Side-chain replacements in a minibinder against ribosome-binding factor A

The target was ribosome-binding factor A from Ligilactobacillus salivarius, a bacterial protein involved in maturing the small ribosomal subunit. The site combined a beta-sheet edge and its neighbouring loops with parts of the N-terminal and C-terminal helices.

Target sequence: MAQHFRVGRLSQEIQREVNDILLKRVRDPRVKDVTITGVEVSGDLQHATIYYSILSDKASDEKKVQTGLDKATSLIRGELGHRLSIYVTPEIKFERDKSVQYGDHINELLRKLHSTDKF

Starting binder sequence: QSLRERKYDKMREKVIADLYRFRNYLKKQLRETKRQLREGTGGSPEKLKRWADKLFRMIKSAARNIRELESQ

Predicted structure:
Amino acid sequence: MAQHFRVGRLSQEIQREVNDILLKRVRDPRVKDVTITGVEVSGDLQHATIYYSILSDKASDEKKVQTGLDKATSLIRGELGHRLSIYVTPEIKFERDKSVQYGDHINELLRKLHSTDKF
Amino acid sequence: QSLRERKYDKMREKVIADLYRFRNYLKKQLRETKRQLREGTGGSPEKLKRWADKLFRMIKSAARNIRELESQ
Repeated sequence: MAQHFRVGRLSQEIQREVNDILLKRVRDPRVKDVTITGVEVSGDLQHATIYYSILSDKASDEKKVQTGLDKATSLIRGELGHRLSIYVTPEIKFERDKSVQYGDHINELLRKLHSTDKF
Repeated sequence: QSLRERKYDKMREKVIADLYRFRNYLKKQLRETKRQLREGTGGSPEKLKRWADKLFRMIKSAARNIRELESQ
């Protein structure tokens, strides 16, 4: 009971702090237009998945952003350690927002259905 | 009803179900984005507004595909 309240609070705090870190501390131009859309923290508070989106629909822009976020991960985790009021800073990873991933899956299914429609 | 028609109908129903789940997930994300805008808790309001617009467009697209498939 107390742990899931801590997970929710920590997720919101990480989202706020990562937004600020990306704005003020990360200089990589590849991540300047990133929006953080959600954070999922593991029940033991040791891992956090940070979801992001970009406005561009180009796959090449998505790859650039992922690469930039991956390279900035250690800096961002270090800054989180200074800002969070917890003993151990969670390991973080950045993933594309589930809305985009699910949308790509739906588009694939629609293409397959239209191909069947040719019969 | 032929075997080919049954296969198409089965796949169509599966895609419709996935579209409803997708649209519902997007609506949830749009509500959260709007909450962050109201509360000032999501970073840049300008980026959040653009993300909300993208979510809205994806919701409309999902709804259109549902209507098209259900009308078959």

The binder had 72 residues, forming two helices joined by a loop. Its Tyr8, Met11, Val15, Leu19, Phe22 and Tyr25 lay along the target's C-terminal helix, while its Lys47, Arg50, Trp51 and Lys54 faced the sheet and loops. All structures and changes in binding described here came from computation, not measurement. Each design was compared with its parent, the best design up to that point, and every replacement was in the binder.

The first design combined p.Phe22Tyr and p.Trp51Tyr and ranked about level with the parent, so neither was kept. Like the phenylalanine, Tyr22 lay against target Tyr102, Gly103 and Ile106. Tyr51 retained the tryptophan's contacts with target Thr37 and Ser53 but exchanged Asp97 and Val100 for Thr35. Both positions seemed to accept another aromatic ring.

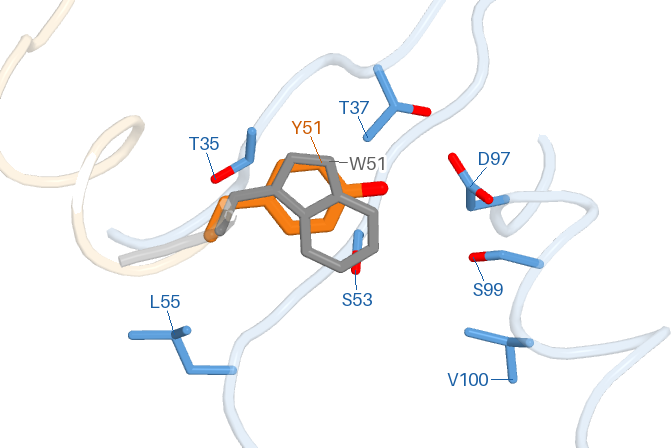
The p.Trp51Tyr replacement, with the old side chain gray, the new one orange, and target residues including Thr35, Thr37 and Ser53 blue. Here and below, any dashes link polar atoms that lie close in one sampled model; only those that persist from model to model count as bonds in the text.

With p.Trp51Lys, the design ranked far worse. Tryptophan had bridged the target's sheet and the start of its C-terminal helix, whereas the lysine variant could not be placed reliably. A flexible, charged chain was probably a poor substitute for a broad ring.

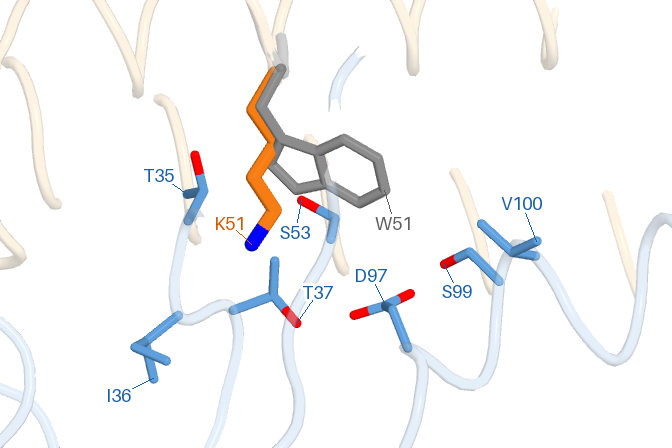
The p.Trp51Lys variant laid onto the parent's pose, near target Thr37, Ser53 and Val100.

Together, p.Phe22Ile and p.Leu26Ala were predicted to be harmless but offered no gain, and the parent stayed. Ile22 still met target Tyr102, Gly103 and Ile106, suggesting that hydrophobic bulk could serve there without a ring. Binder Leu26 had only grazed target Ser99, so alanine gave up little contact.

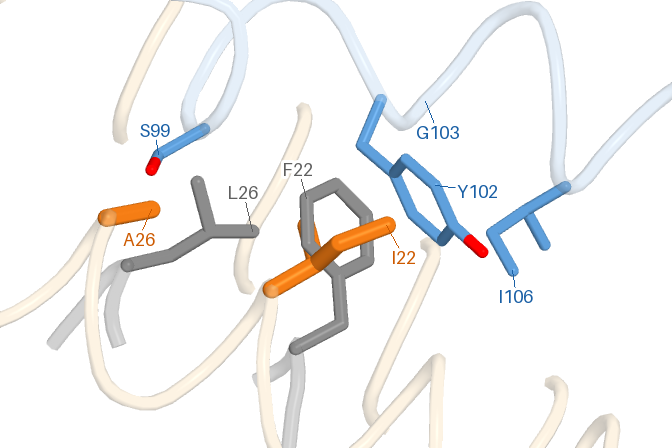
The p.Phe22Ile and p.Leu26Ala replacements with target Ser99, Tyr102, Gly103 and Ile106.

The replacement p.Met11Ile left the ranking essentially unchanged. The shorter, branched side chain held on to target Leu113 but no longer reached Lys112. Elsewhere, binder Gln29 gained contact with target Thr37 and binder Tyr8 lost target Asp117, shifts that may have balanced out.

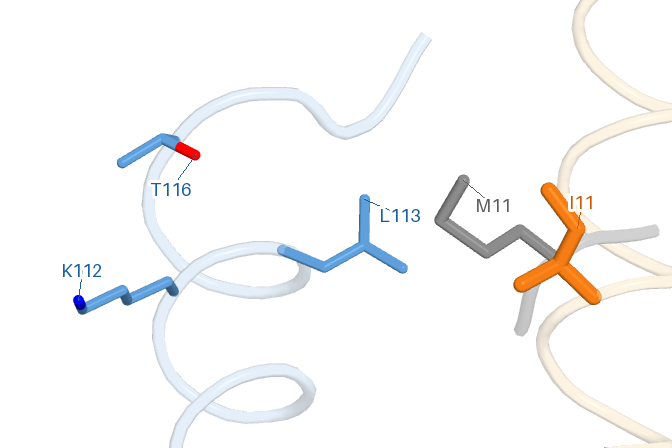
The p.Met11Ile replacement beside target Lys112, Leu113 and Thr116.

Near the binder's N terminus, p.Arg4Leu made no real difference to the ranking. Leucine rested against target Phe119 as arginine had, so that contact apparently needed no charge. Binder Arg12 lost its contact with target Leu113 at no evident cost.

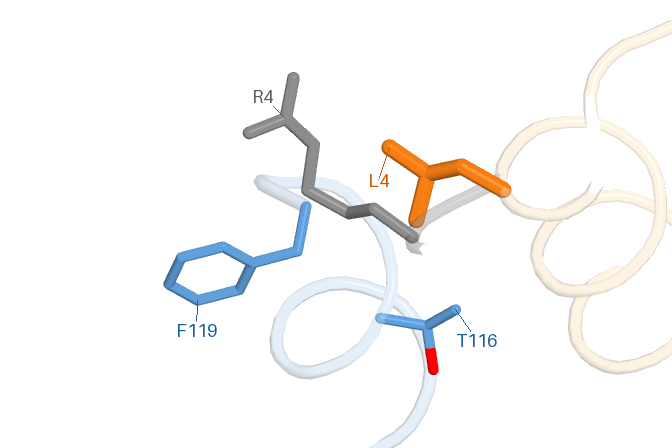
The p.Arg4Leu replacement with target Thr116 and Phe119.

In the second helix, p.Met58His was expected to hurt. Methionine had only brushed target Ser99, yet the histidine variant had no dependable binding pose. So faint a contact did not explain the result, although a rigid, polar ring may have fitted the space poorly.

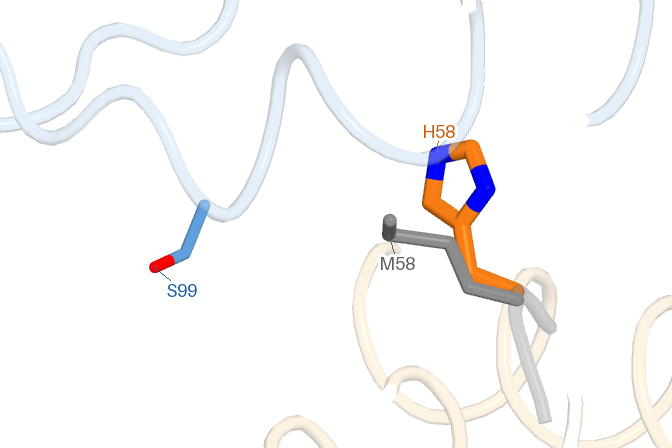
The p.Met58His replacement next to target Ser99.

The pair p.Gln29Glu and p.Glu39Asp ranked lower than the parent. Binder Gln29 had lightly touched target Thr37 and Ser99, binder Glu39 had made no lasting contact, and the variant's placement was uncertain. A new charge at the interface or aspartate's weaker helix preference could have been responsible, but the two were not tested separately.

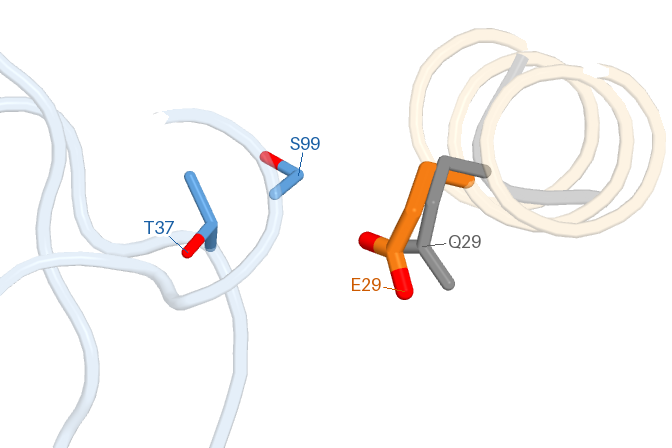
The p.Gln29Glu replacement with target Thr37 and Ser99.

The charge reversal p.Lys47Glu ranked far better, and this design became the parent. Lysine had lain against target Asp33, whereas glutamate sat against Thr35 on the strand. The contacts did not explain so large a gain, since charge alone would have favored lysine beside an aspartate.

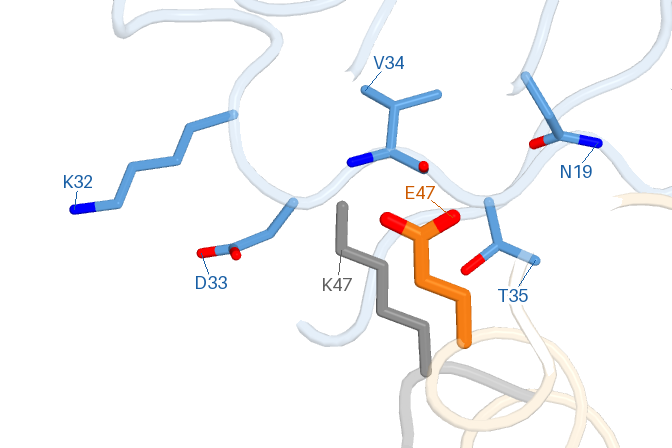
The p.Lys47Glu replacement near target Lys32, Asp33, Val34 and Thr35.

On that background, p.Arg21Leu was predicted to be neutral and was not retained. Both side chains merely skimmed target Tyr102, consistent with a peripheral position. Binder Asp18 picked up a contact with target Leu109 without lifting the rank.

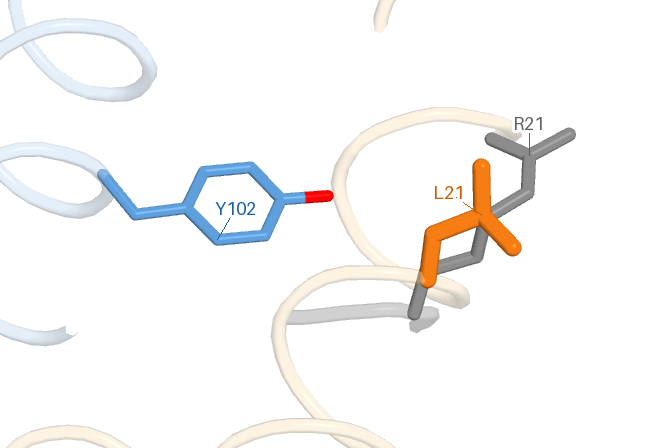
The p.Arg21Leu replacement beside target Tyr102.

The modelled interface improved with p.Leu37Ile, which was carried forward. Neither side chain made steady contact with the target, so the effect may have come through the binder's own packing near the end of its first helix. Binder Asp18 again reached target Leu109, but that contact had brought no gain in the previous design.

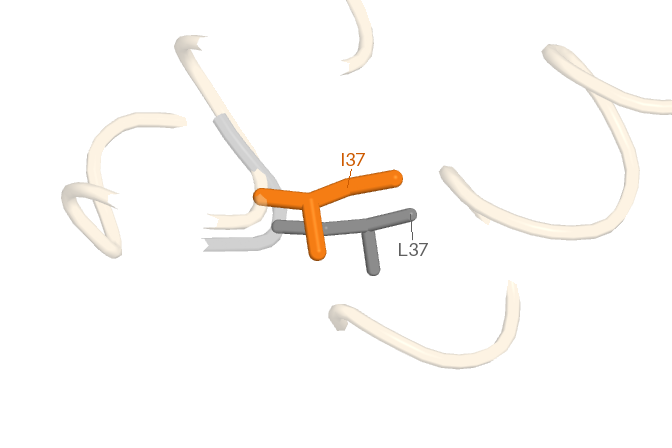
The p.Leu37Ile replacement, with no target residue near enough to be drawn.

Next came p.Glu32Lys with the reversion p.Glu47Lys, and the design ranked higher, becoming the parent with Ile37 still in place. Binder Glu32 had lacked a steady contact, while its lysine successor just reached target Thr37 and Gly38. Lys47 kept the glutamate's contact with target Thr35 and also lay against Val34, hydrogen-bonding to its backbone. Binder Gln36 gained a hydrogen bond to target Gln15, and binder Met11 lost target Lys112. Neither replacement could be credited alone, but Lys47 now sat differently than at the start, suggesting that its value depended on its surroundings.

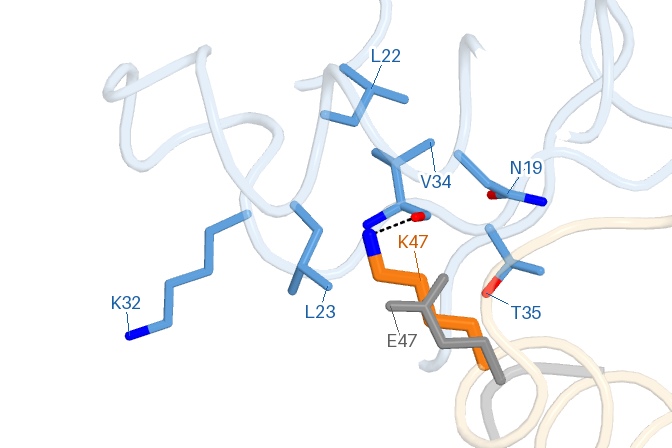
The p.Glu47Lys replacement with target residues including Lys32, Val34 and Thr35.

The conservative p.Met58Leu was predicted to be harmful. In this parent, methionine lightly touched target Ser99, Val100 and Gly103, and leucine held none of those contacts. Taken with the histidine result, this suggested that methionine's reach and flexibility mattered beyond simple hydrophobicity.

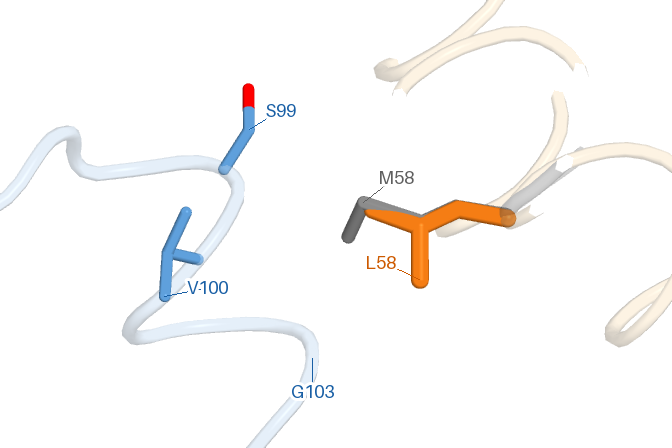
The p.Met58Leu replacement near target Ser99, Val100 and Gly103.

When p.Arg21Met was combined with p.Tyr25Gln, the modelled interface deteriorated sharply. Position 21 stayed in glancing contact with target Tyr102. Tyr25 had packed against target Ser99 and Tyr102, which glutamine hardly reached, and binder Trp51 lost target Asp97 and Ser99 while gaining Thr35. Loss of the ring was the likelier cause, given the earlier tolerance of leucine at 21, though no design isolated it.

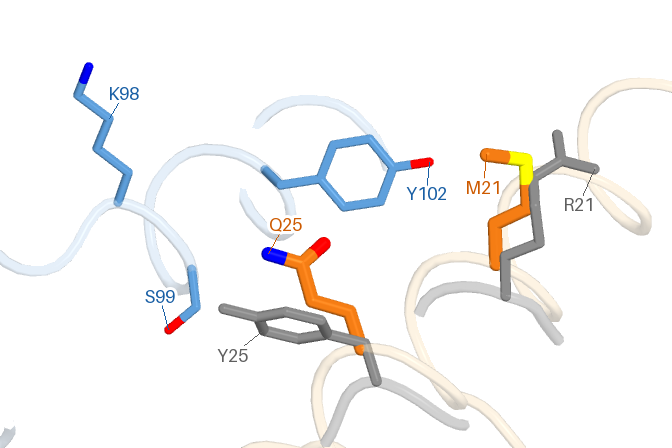
The p.Tyr25Gln and p.Arg21Met replacements with target Lys98, Ser99 and Tyr102.

A design carrying p.Lys47Gln ranked alongside the parent. Glutamine gave up the packing against target Val34 but kept the hydrogen bond to its backbone and the contact with Thr35. A neutral hydrogen-bond donor therefore appeared sufficient.

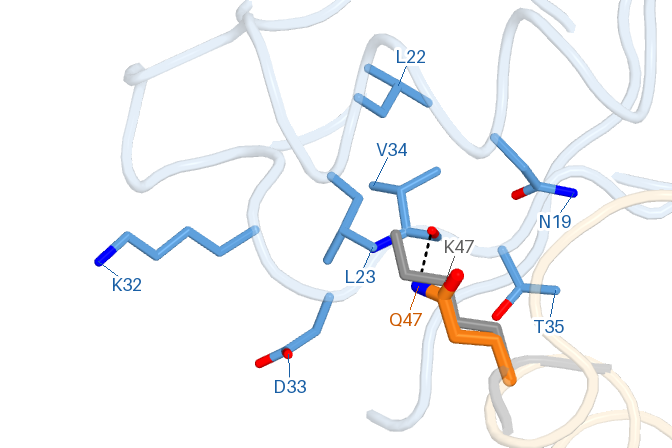
The p.Lys47Gln replacement beside target Asp33, Val34 and Thr35.

The replacement p.Arg4Thr was expected neither to help nor to hurt. By now arginine only grazed target Asp117, and threonine did the same. As with leucine earlier, this end of the binder seemed indifferent to the side chain.

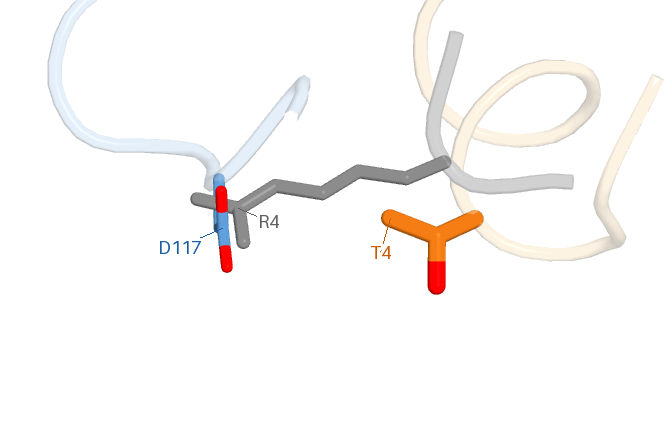
The p.Arg4Thr replacement next to target Asp117.

With p.Lys47Arg, the ranking held steady, so lysine stayed. Arginine preserved the hydrogen bond to the backbone of target Val34 and the packing against Thr35. It also reached target Leu23 and added backbone hydrogen bonds involving target Lys32 and Thr35. The richer network brought no predicted benefit, perhaps because ordering and desolvating a long polar side chain carries a cost.

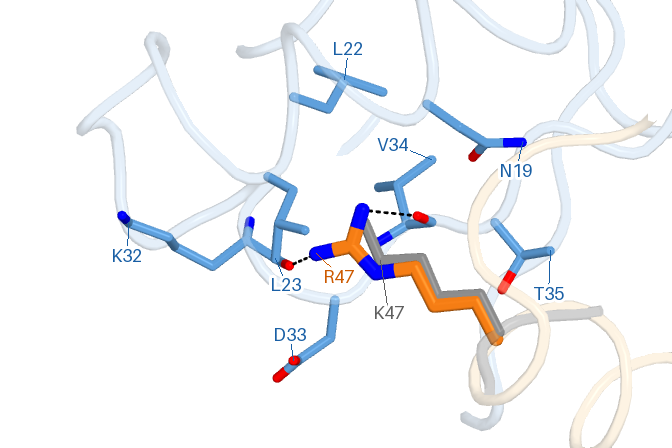
The p.Lys47Arg replacement with target Leu23, Lys32, Val34 and Thr35.

The p.Gln36Leu design ranked far lower. Leucine still touched target Gln15 but could not form glutamine's hydrogen bond, and binder Lys54 also lost its bond to the backbone of target Ile54. Nonpolar contact apparently did not make up for these directional interactions.

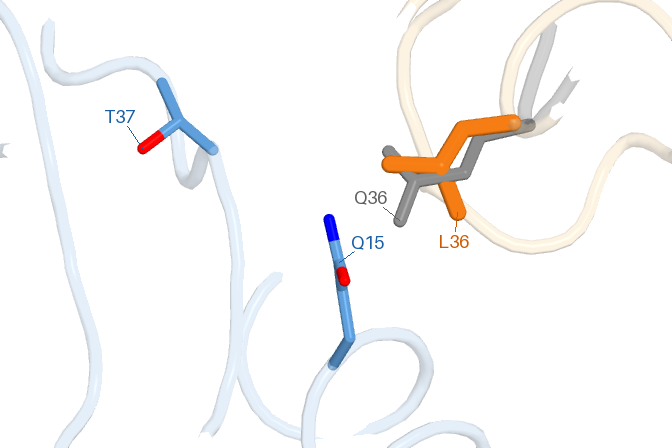
The p.Gln36Leu replacement near target Gln15 and Thr37.

The replacement p.Trp51Asn was predicted to be very harmful. Tryptophan had spanned target Thr37, Ser53, Asp97, Ser99 and Val100, and with asparagine no convincing complex emerged. Alongside the tyrosine and lysine results, this pointed to a need for a large aromatic face.

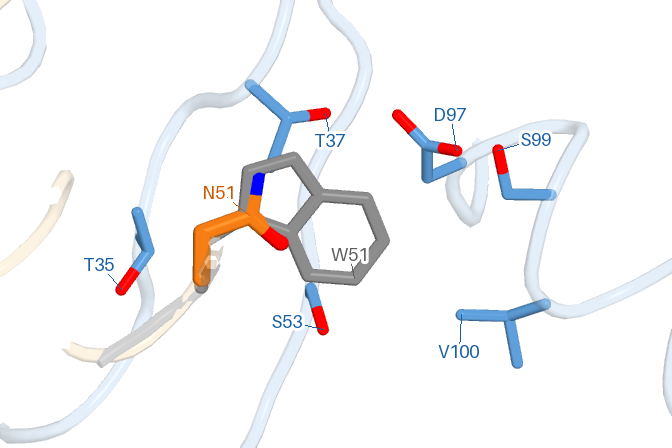
The p.Trp51Asn variant laid onto the parent's pose, near target Thr37, Ser53, Asp97 and Val100.

The best design overall was the one made by combining p.Glu32Lys and p.Glu47Lys. Because position 47 had returned to lysine, it differed from the start only by p.Glu32Lys and p.Leu37Ile. It ranked far better than the start, and its interface was predicted with confidence.

Best binder sequence: QSLRERKYDKMREKVIADLYRFRNYLKKQLRKTKRQIREGTGGSPEKLKRWADKLFRMIKSAARNIRELESQ

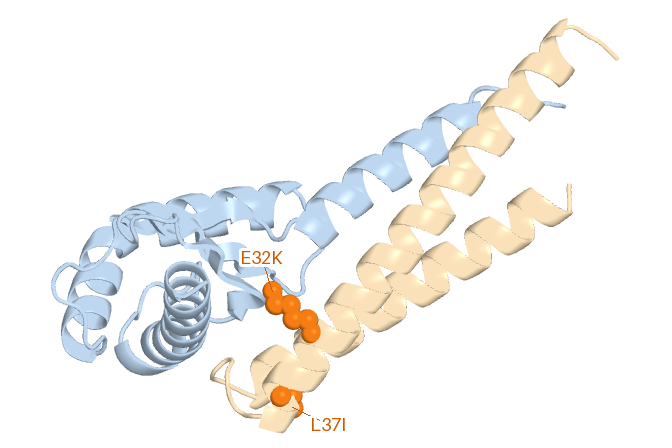
The whole final complex, with the target pale blue, the binder pale orange, and side chains that differ from the start as orange spheres.

For this target, the predictions favored a large aromatic residue at binder position 51, bridging the target's sheet and C-terminal helix. Along that helix they favored hydrophobic bulk at binder position 22, methionine at 58 and probably a ring at 25, with binder Tyr8, Met11, Val15, Leu19 and Leu69 covering the stretch from target Ile106 to Thr116. The preferred polar contacts were binder Gln36 with target Gln15 and, in the final background, a long donor such as lysine, glutamine or arginine at 47 facing the backbone of target Val34. Binder Lys54, never itself replaced, also hydrogen-bonded to target Ile54 and formed a salt bridge with Asp57.

Binder Ile37 was favored without any steady target contact, binder Lys32 was supported only in combination with Lys47, and positions 4 and 21 looked permissive. The predictions argued against lysine or asparagine at 51, leucine at 36, histidine or leucine at 58, and the pairs Met21 with Gln25 and Glu29 with Asp39.